The nanobody in this study covered a surface made of a helical stretch near the start of its target and a short strand, flanked by loops, at the target's far end. The surface mixed hydrophobic side chains with arginines and lysines, and the strand offered backbone groups for hydrogen bonding. The target was a winged helix-turn-helix transcriptional regulator from the DPANN group, possibly a single domain of it.

Target sequence: MIPKESAIENQALFERIRLISNPKRFKIIELTQENQLSITELSSKLKLAYNKCADYVKMLEQLRLIQKNKMGKEVRIRSKVKLSKNKIELG

Starting nanobody (VHH) sequence: DVQLVESGGGLVQAGGSLGLSCAASGTTLSDNIVGWYRQAPGKQREMVATSDMLGDTNYADSAKGRFTISRDNAKNTVYLQMNSLKPEDTAVYYCNYLSPEGPNTLVAYWGQGTQVTVSS

The two are predicted to dock like this:
């Protein structure tokens, strides 16, 4: 049963759930829990073309599931989602 | 309290098929995102398949075309049909239920796992 919260809050939750239900996008969240990684590093670890990985990062950022940090000339990715054994906190 | 019990694992020859089941109590299948994960010895646990509450499914590349996740709401059970099994599919398979709790939190429930062994 969906809670009685506003339709906007339920829609936002479902959209974020959809993004992290994809195995490669979920892996981005896992890999960036403790470390900030570049898109190059992520694409290598995920065995994705750079542009595909960048698209996934853009999707996740758009729904505030990750943040981009500029570190010199490089952009690095850190998860805003906190993963624990029995909980996923989306922000 | 939520309990998830996996079953259907076992020993199968390469090319064969197995169907896994995950029966839930203490929660309702339709209220949860459901998924199957696996962990082979010496490897990290990986997502194999998911089904969200809108019925959309996602598969790992290694599973696409061979594995199918499905739901039976009447039996409160999620399934993973695995066809064309390869030795690389050998792992402990875990079912996972994610329950929305508030606007920003999912509570995760895990089964104890069922062993799948694929011999060549």
């Amino acid at each position: 049963m969906i809670p009685k919260e506003s339709a906007i809050e339920n829609q936002a939750l479902f959209e974020r759930i959809r993004l992290i239900s994809n195995p490669k996008r979920f892996k981005i969240i896992e890999l960036t829990q403790e470390n900030q990684l570049s898109i190059t590093e992520l694409s290598s670890k995920l065995k994705l073309a750079y542009n595909k990985c960048a698209d996934y990062v853009k999707m996740l950022e758009q729904l505030r599931l990750i943040q981009k940090n500029k570190m010199g000339k490089e952009v690095r990715i850190r998860s805003k989602v906190k993963l624990s054994k029995n909980k996923i906190e989306l922000g | 309290d939520v309990q998830l019990v996996e079953s259907g694992g076992g020993l199968v020859q390469a090319g064969g098929s197995l169907g896994l089941s995950c029966a839930a109590s203490g929660t309702t299948l339709s209220d949860n995102i459901v998924g199957w994960y696996r962990q082979a010895p010496g490897k990290q646990r990986e997502m194999v398949a998911t089904s969200d509450m809108l019925g959309d499914t996602n598969y790992a590349d290694s599973a696409k075309g061979r594995f199918t996740i499905s739901r039976d709401n009447a039996k409160n059970t999620v399934y993973l049909q695995m066809n064309s099994l390869k030795p690389e599919d050998t792992a402990v398979y875990y079912c996972n239920y994610l329950s929305p709790e508030g606007p920003n939190t999912l509570v995760a429930y895990w089964g104890q796992g069922t062993q799948v062994t694929v011999s060549s």

Every structure and outcome here was computed, so all statements about binding are predictions rather than measurements. Residues are numbered sequentially along each chain, not by an antibody scheme.

At the start, the binder's CDR3 ran along the target's strand, with Asn104, Leu106 and Ala108 making backbone hydrogen bonds to target Leu90, Ile88 and Asn86, respectively. CDR1 and CDR2 faced the helical stretch, where binder Ile33 rested on Ile17, and Asp52 and Asp56 formed salt bridges with Arg18. From the framework, Met47 lay against target Pro23 and Phe26, and Asp61 paired with Lys24. Each step mutated the working design, meaning the best so far, and was compared with it.

The first step changed asparagine 104 to aspartate and alanine 108 to proline, and predicted binding was weaker. The model found no reliable placement for this variant. Asn104 had hydrogen bonded to target Arg16 and Leu90, while Ala108 had bonded to the backbone of Asn86. Aspartate might seem a natural partner for arginine, but both ends of the strand pairing changed at once, so neither mutation could be blamed alone.

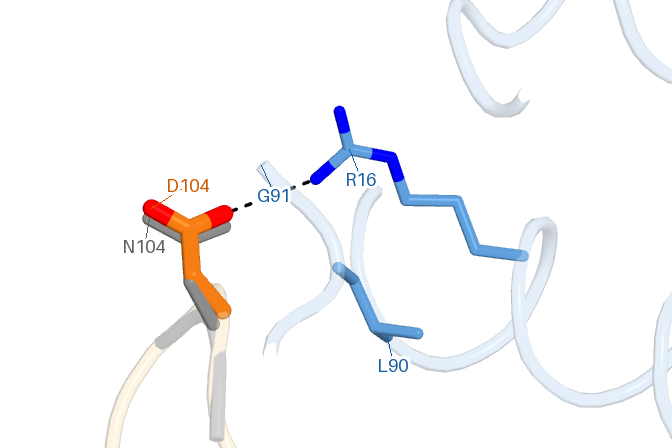
Asparagine 104 to aspartate near target Arg16, Leu90 and Gly91, with the old side chain in gray, the new one in orange and target residues in blue. Each close-up shows one of several predicted models, with close polar atoms joined by dashes; a bond that most other predictions lack is treated as absent in the text.

Changing asparagine 58 to serine together with leucine 98 to tryptophan came out behind in the prediction. Asn58 had leaned on target Ser21 and Asn22 and hydrogen bonded to the latter, whereas the shorter serine only grazed them. Trp98 met target Ile88, as leucine had. New contacts appeared elsewhere, including a hydrogen bond from binder Trp110 to Asn86, but apparently did not compensate.

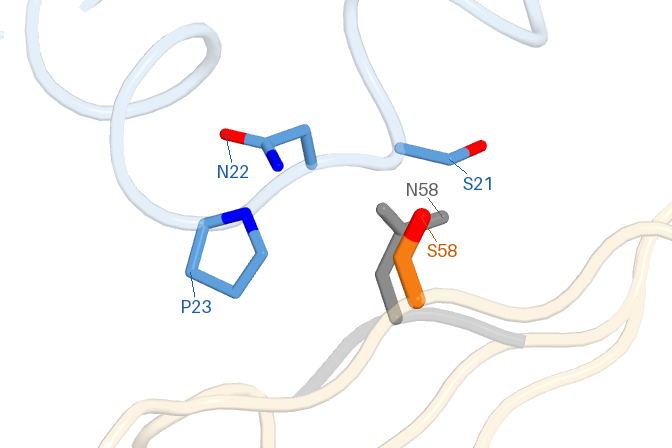
Asparagine 58 to serine beside target Ser21, Asn22 and Pro23.

With alanine 108 to proline alone, predicted affinity fell. Proline sat against target Asn86 and Lys87, but the backbone hydrogen bond to Asn86 disappeared. Proline has no amide hydrogen to donate, and in this setting the added packing seemed not to repay the loss.

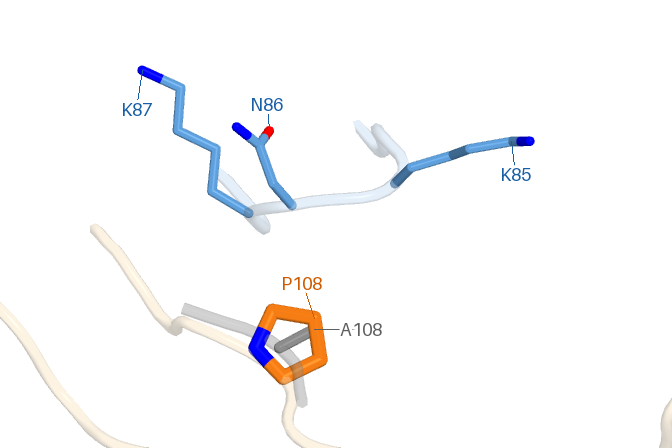
Alanine 108 to proline beside target Lys85, Asn86 and Lys87.

Aspartate 56 to asparagine, combined with leucine 106 to aspartate, made predicted binding far weaker. No dependable complex emerged. The first mutation removed a charge that had paired with target Arg18, and the second put a charge where leucine had nestled against Ile17 and Ile88. Either could have been costly.

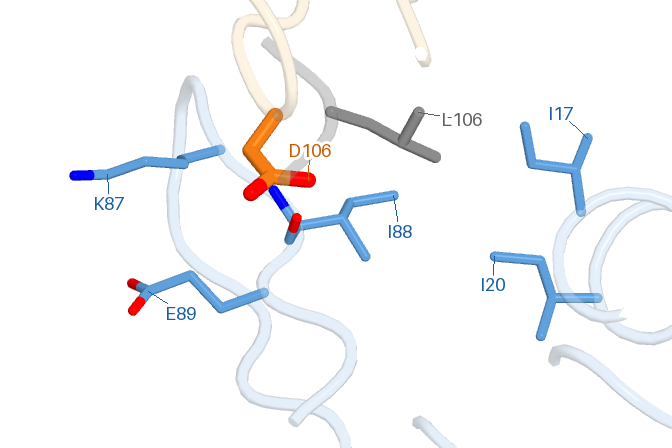
Leucine 106 to aspartate, laid onto the earlier design's pose, with target Ile17, Ile20, Lys87, Ile88 and Glu89.

Threonine 105 to isoleucine left predicted affinity essentially unchanged. Both side chains lay against target Lys87, and binder Asn104 gained a contact with Leu90. Both residues branch at the beta carbon, a shape that suits strands, which may explain the even exchange. The starting sequence remained the working design.

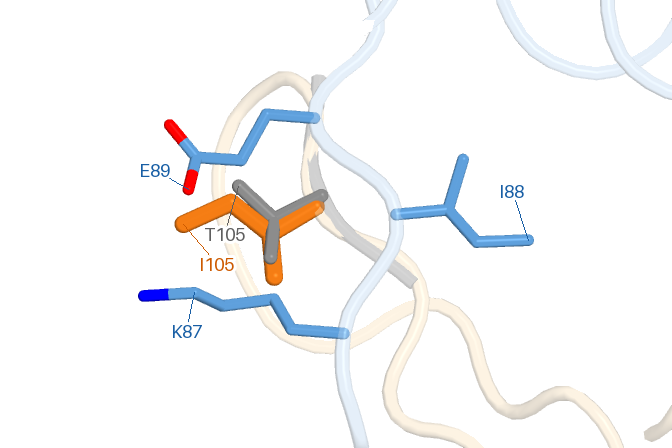
Threonine 105 to isoleucine alongside target Lys87, Ile88 and Glu89.

When aspartate 52 to serine was paired with proline 100 to alanine, predicted affinity fell sharply. The model could no longer place the binder with confidence. Asp52 had formed a salt bridge with target Arg18, while Pro100 had only brushed Leu13. The missing charge was an obvious suspect, but proline can also hold a loop in shape, and the step did not separate these effects.

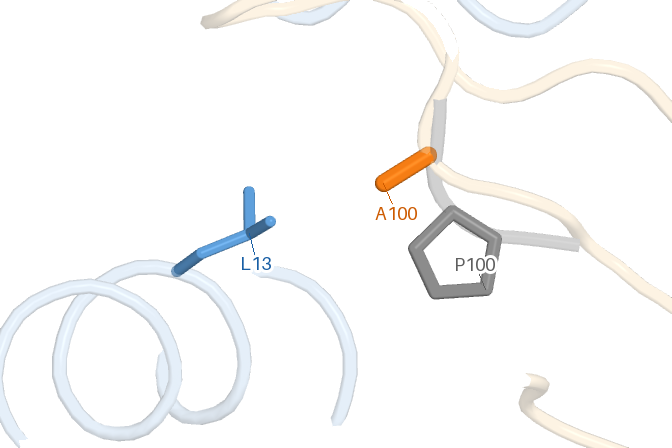
Proline 100 to alanine near target Leu13.

Leucine 106 to valine came out ahead in the prediction. Valine kept the contacts with target Ile17 and Ile88 and the backbone hydrogen bond to Ile88, and it also reached Leu13. Elsewhere, binder Ile33 and Asp52 now pressed against Arg18, and Thr50 against Ser21. A smaller, strand-favoring side chain may have let the whole binder settle closer. This variant became the working design.

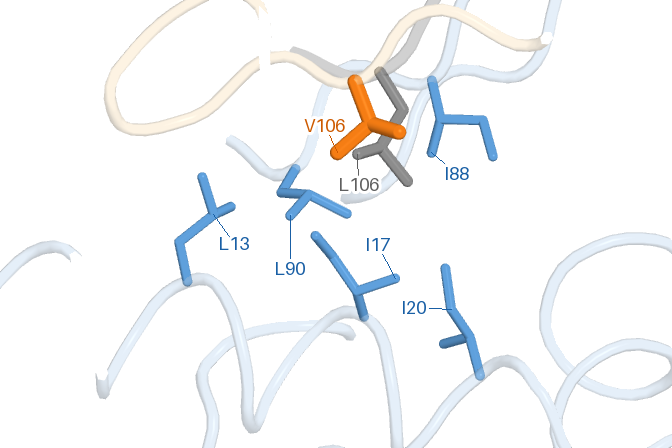
Leucine 106 to valine among target Leu13, Ile17, Ile20, Ile88 and Leu90.

Next came valine 106 to aspartate, and predicted binding was much weaker. The binder had no reliable pose. Valine had sat among target Leu13, Ile17 and Ile88, where a carboxylate would probably lose its water without finding a partner. This mutation alone was enough to disrupt the modelled complex, so aspartate here could also have accounted for the earlier result with Asn56.

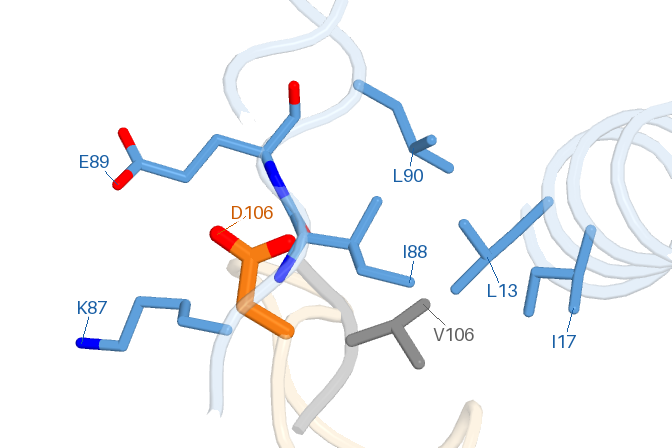
Valine 106 to aspartate, laid onto the earlier design's pose, with target Leu13, Ile17, Ile88 and Leu90.

The combination of threonine 105 to serine and valine 106 to leucine came out far behind in the prediction. Serine made only glancing contact with the target's strand, where threonine had rested on Lys87. Leucine gave up target Leu13, and the contacts of binder Ile33 with Arg18 and Thr50 with Ser21 vanished. The step undid the previous gain and left neither position beta-branched, although serine's own share was not isolated.

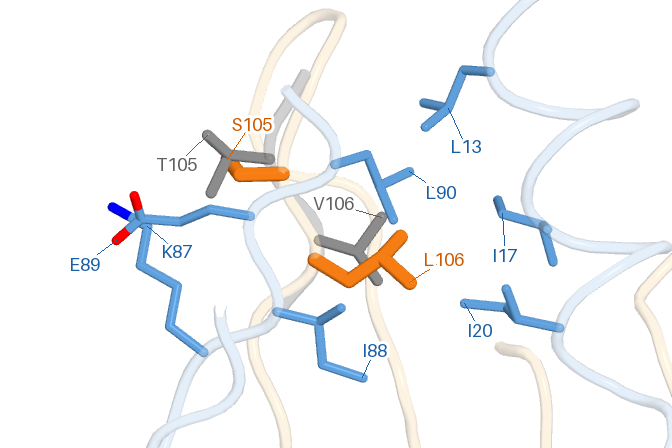
Valine 106 to leucine and threonine 105 to serine, with target Leu13, Ile17, Lys87, Ile88 and Glu89.

With isoleucine 33 to valine and threonine 105 to isoleucine, predicted affinity rose. Val33 kept target Ile17 but let go of Arg18, which binder Leu54 now touched. Ile105 spanned Lys87 and Glu89, plausibly lying along the hydrocarbon parts of their side chains, and binder Asn58 gained a hydrogen bond to the backbone of Ser21. Ile105 had been neutral earlier, so the gain could have come from Val33, from the new neighbor Val106, or from the combination. Both mutations were carried forward.

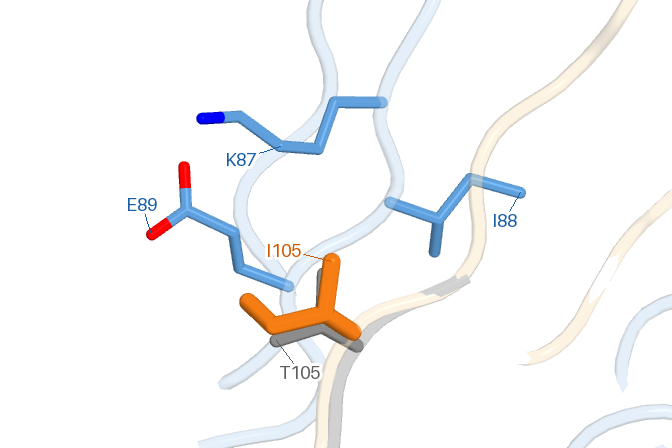
Threonine 105 to isoleucine against target Lys87, Ile88 and Glu89.

Valine 107 to isoleucine was then tried with alanine 108 to proline, and predicted binding was stronger. Val107 had scarcely reached target Asn86, whereas isoleucine lay against Lys87. Binder Leu98 gained contact with Ile17, and Val106 settled against Ile88. Proline stayed on Asn86 but again lost the backbone hydrogen bond, and binder Trp110 lost its bond to Lys85. Proline alone had been unfavorable in the starting design, so its cost was apparently offset or altered by the changed neighbors. Both mutations joined the working design.

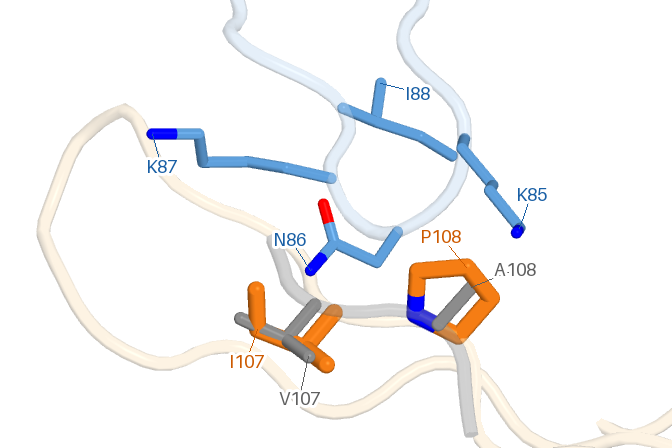
Alanine 108 to proline and valine 107 to isoleucine, with target Lys85, Asn86, Lys87 and Ile88.

Predicted affinity fell steeply with leucine 54 to phenylalanine and isoleucine 107 to leucine. Leu54 had touched both Phe14 and Arg18 of the target, but the larger ring kept only Arg18. Leu107 still met Lys87, yet its neighbor Val106 lost its packing against Ile88. A poor aromatic fit, the loss of beta branching in the strand, or both might have been responsible.

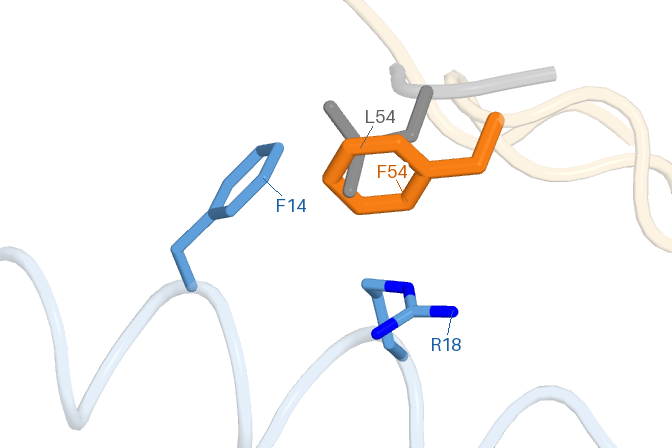
Leucine 54 to phenylalanine beside target Phe14 and Arg18.

Valine 33 to serine came out behind in the prediction. The small polar side chain only skimmed target Ile17 and Ser21, and binder Leu98 also lost Ile17, although Pro108 picked up Lys87. Position 33 seemed to need enough hydrophobic bulk to cover Ile17.

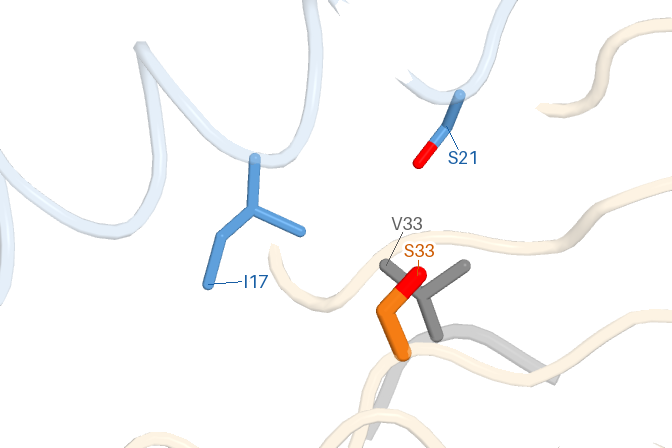
Valine 33 to serine near target Ile17 and Ser21.

After asparagine 104 to proline, predicted binding was far weaker. The model gave no trustworthy arrangement of the two proteins. Asn104 had hydrogen bonded to target Arg16 and paired with the backbone of Leu90 while resting against that residue. Proline lacks both the polar side chain and the backbone amide hydrogen, and it may also have bent this end of the strand pairing out of line.

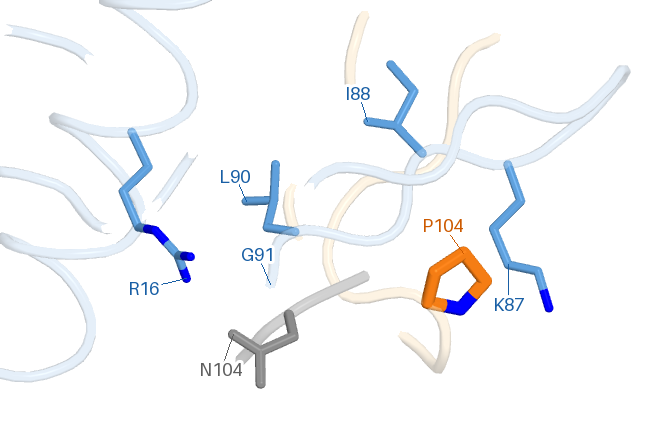
Asparagine 104 to proline, laid onto the earlier design's pose, with target Arg16, Ile88, Leu90 and Gly91.

Leucine 54 to proline lowered predicted affinity. Proline held on to target Phe14 but lost Arg18, the reverse of what phenylalanine had done. Of the residues tried here, only leucine appeared to have the shape to reach both.

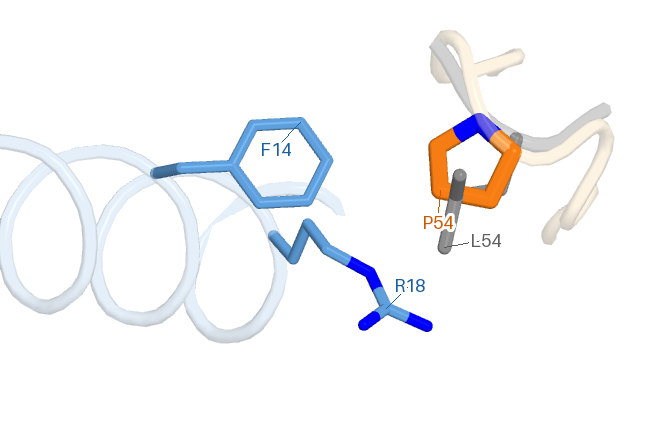
Leucine 54 to proline beside target Phe14 and Arg18.

For aspartate 52 to arginine, predicted binding was weaker. The new arginine lay against target Phe14 and gave up the salt bridge to Arg18. Binder Asp56 lost its own bridge to Arg18, Met53 lost Phe14, and Leu98 lost Ile17. A long, positive side chain next to the target's arginine probably unsettled the surrounding interface.

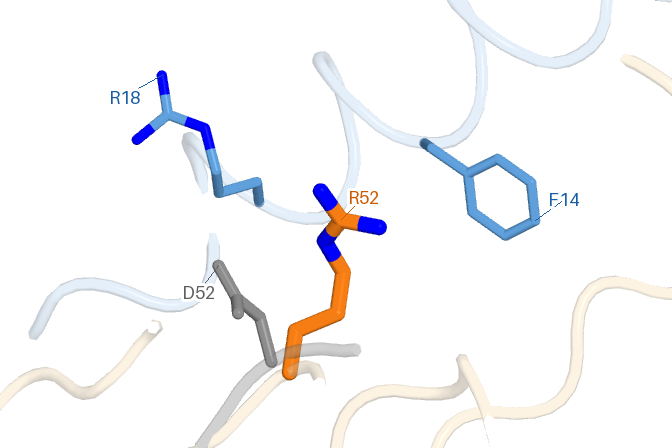
Aspartate 52 to arginine near target Phe14 and Arg18.

Proline 100 to leucine came out behind in the prediction. Proline had by now come to rest on target Leu13, and leucine did the same, but binder Leu98 slipped off Ile17. The direct contacts explained little, though proline's rigidity may have helped to position the loop.

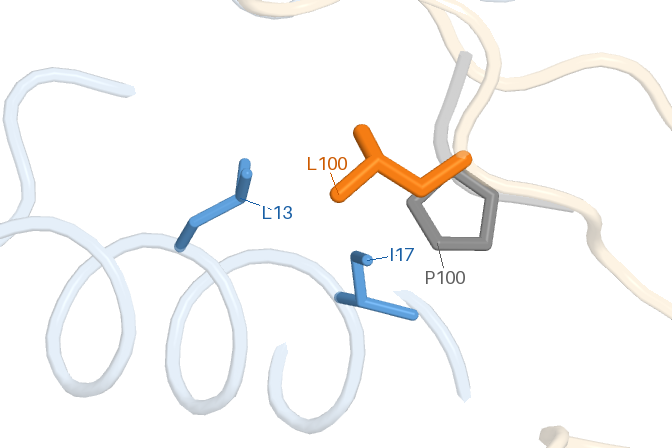
Proline 100 to leucine near target Leu13 and Ile17.

The best design overall carried isoleucine 33 to valine, threonine 105 to isoleucine, leucine 106 to valine, valine 107 to isoleucine and alanine 108 to proline. Its predicted binding was far stronger than that of the starting nanobody, and its interface was modelled with confidence.

Final sequence: DVQLVESGGGLVQAGGSLGLSCAASGTTLSDNVVGWYRQAPGKQREMVATSDMLGDTNYADSAKGRFTISRDNAKNTVYLQMNSLKPEDTAVYYCNYLSPEGPNIVIPYWGQGTQVTVSS

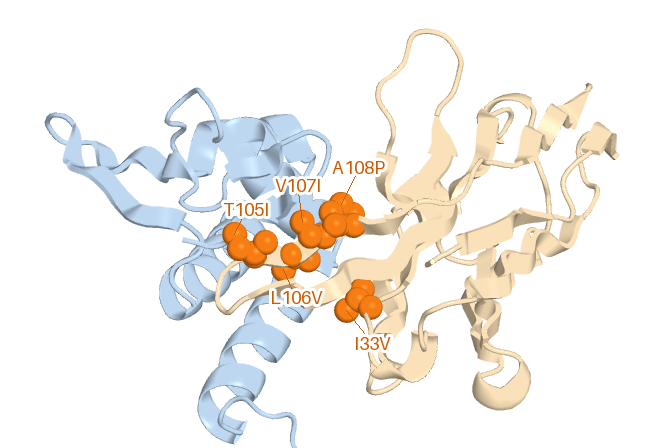
The whole final complex, with the target in pale blue, the binder in pale orange and the side chains that differ from the start as orange spheres.

Against this target, the predictions favored a CDR3 that paired with the backbone at Ile88 and Leu90 and carried beta-branched hydrophobic residues at binder positions 105 to 107. The clearest single gain was valine at 106, facing the hydrophobic patch around target Ile17 and Ile88, while the isoleucines on either side lay along Lys87. They also favored asparagine at 104 for target Arg16 and Leu90, and proline at 100 beside Leu13. Proline at 108 was acceptable only once other positions had changed.

On the helical side, the predictions favored a compact hydrophobic residue at binder position 33 over Ile17, leucine at 54 between Phe14 and Arg18, and aspartate at 52 against Arg18. Binder Asp56 and Asn58 were retained but never tested alone, and the framework contacts of Met47 and Asp61 were not tested at all. The changes to avoid, by these predictions, were a negative charge at 106, a positive charge at 52, proline at 104 or 54, and small polar residues that left Ile17 or the target's strand uncovered.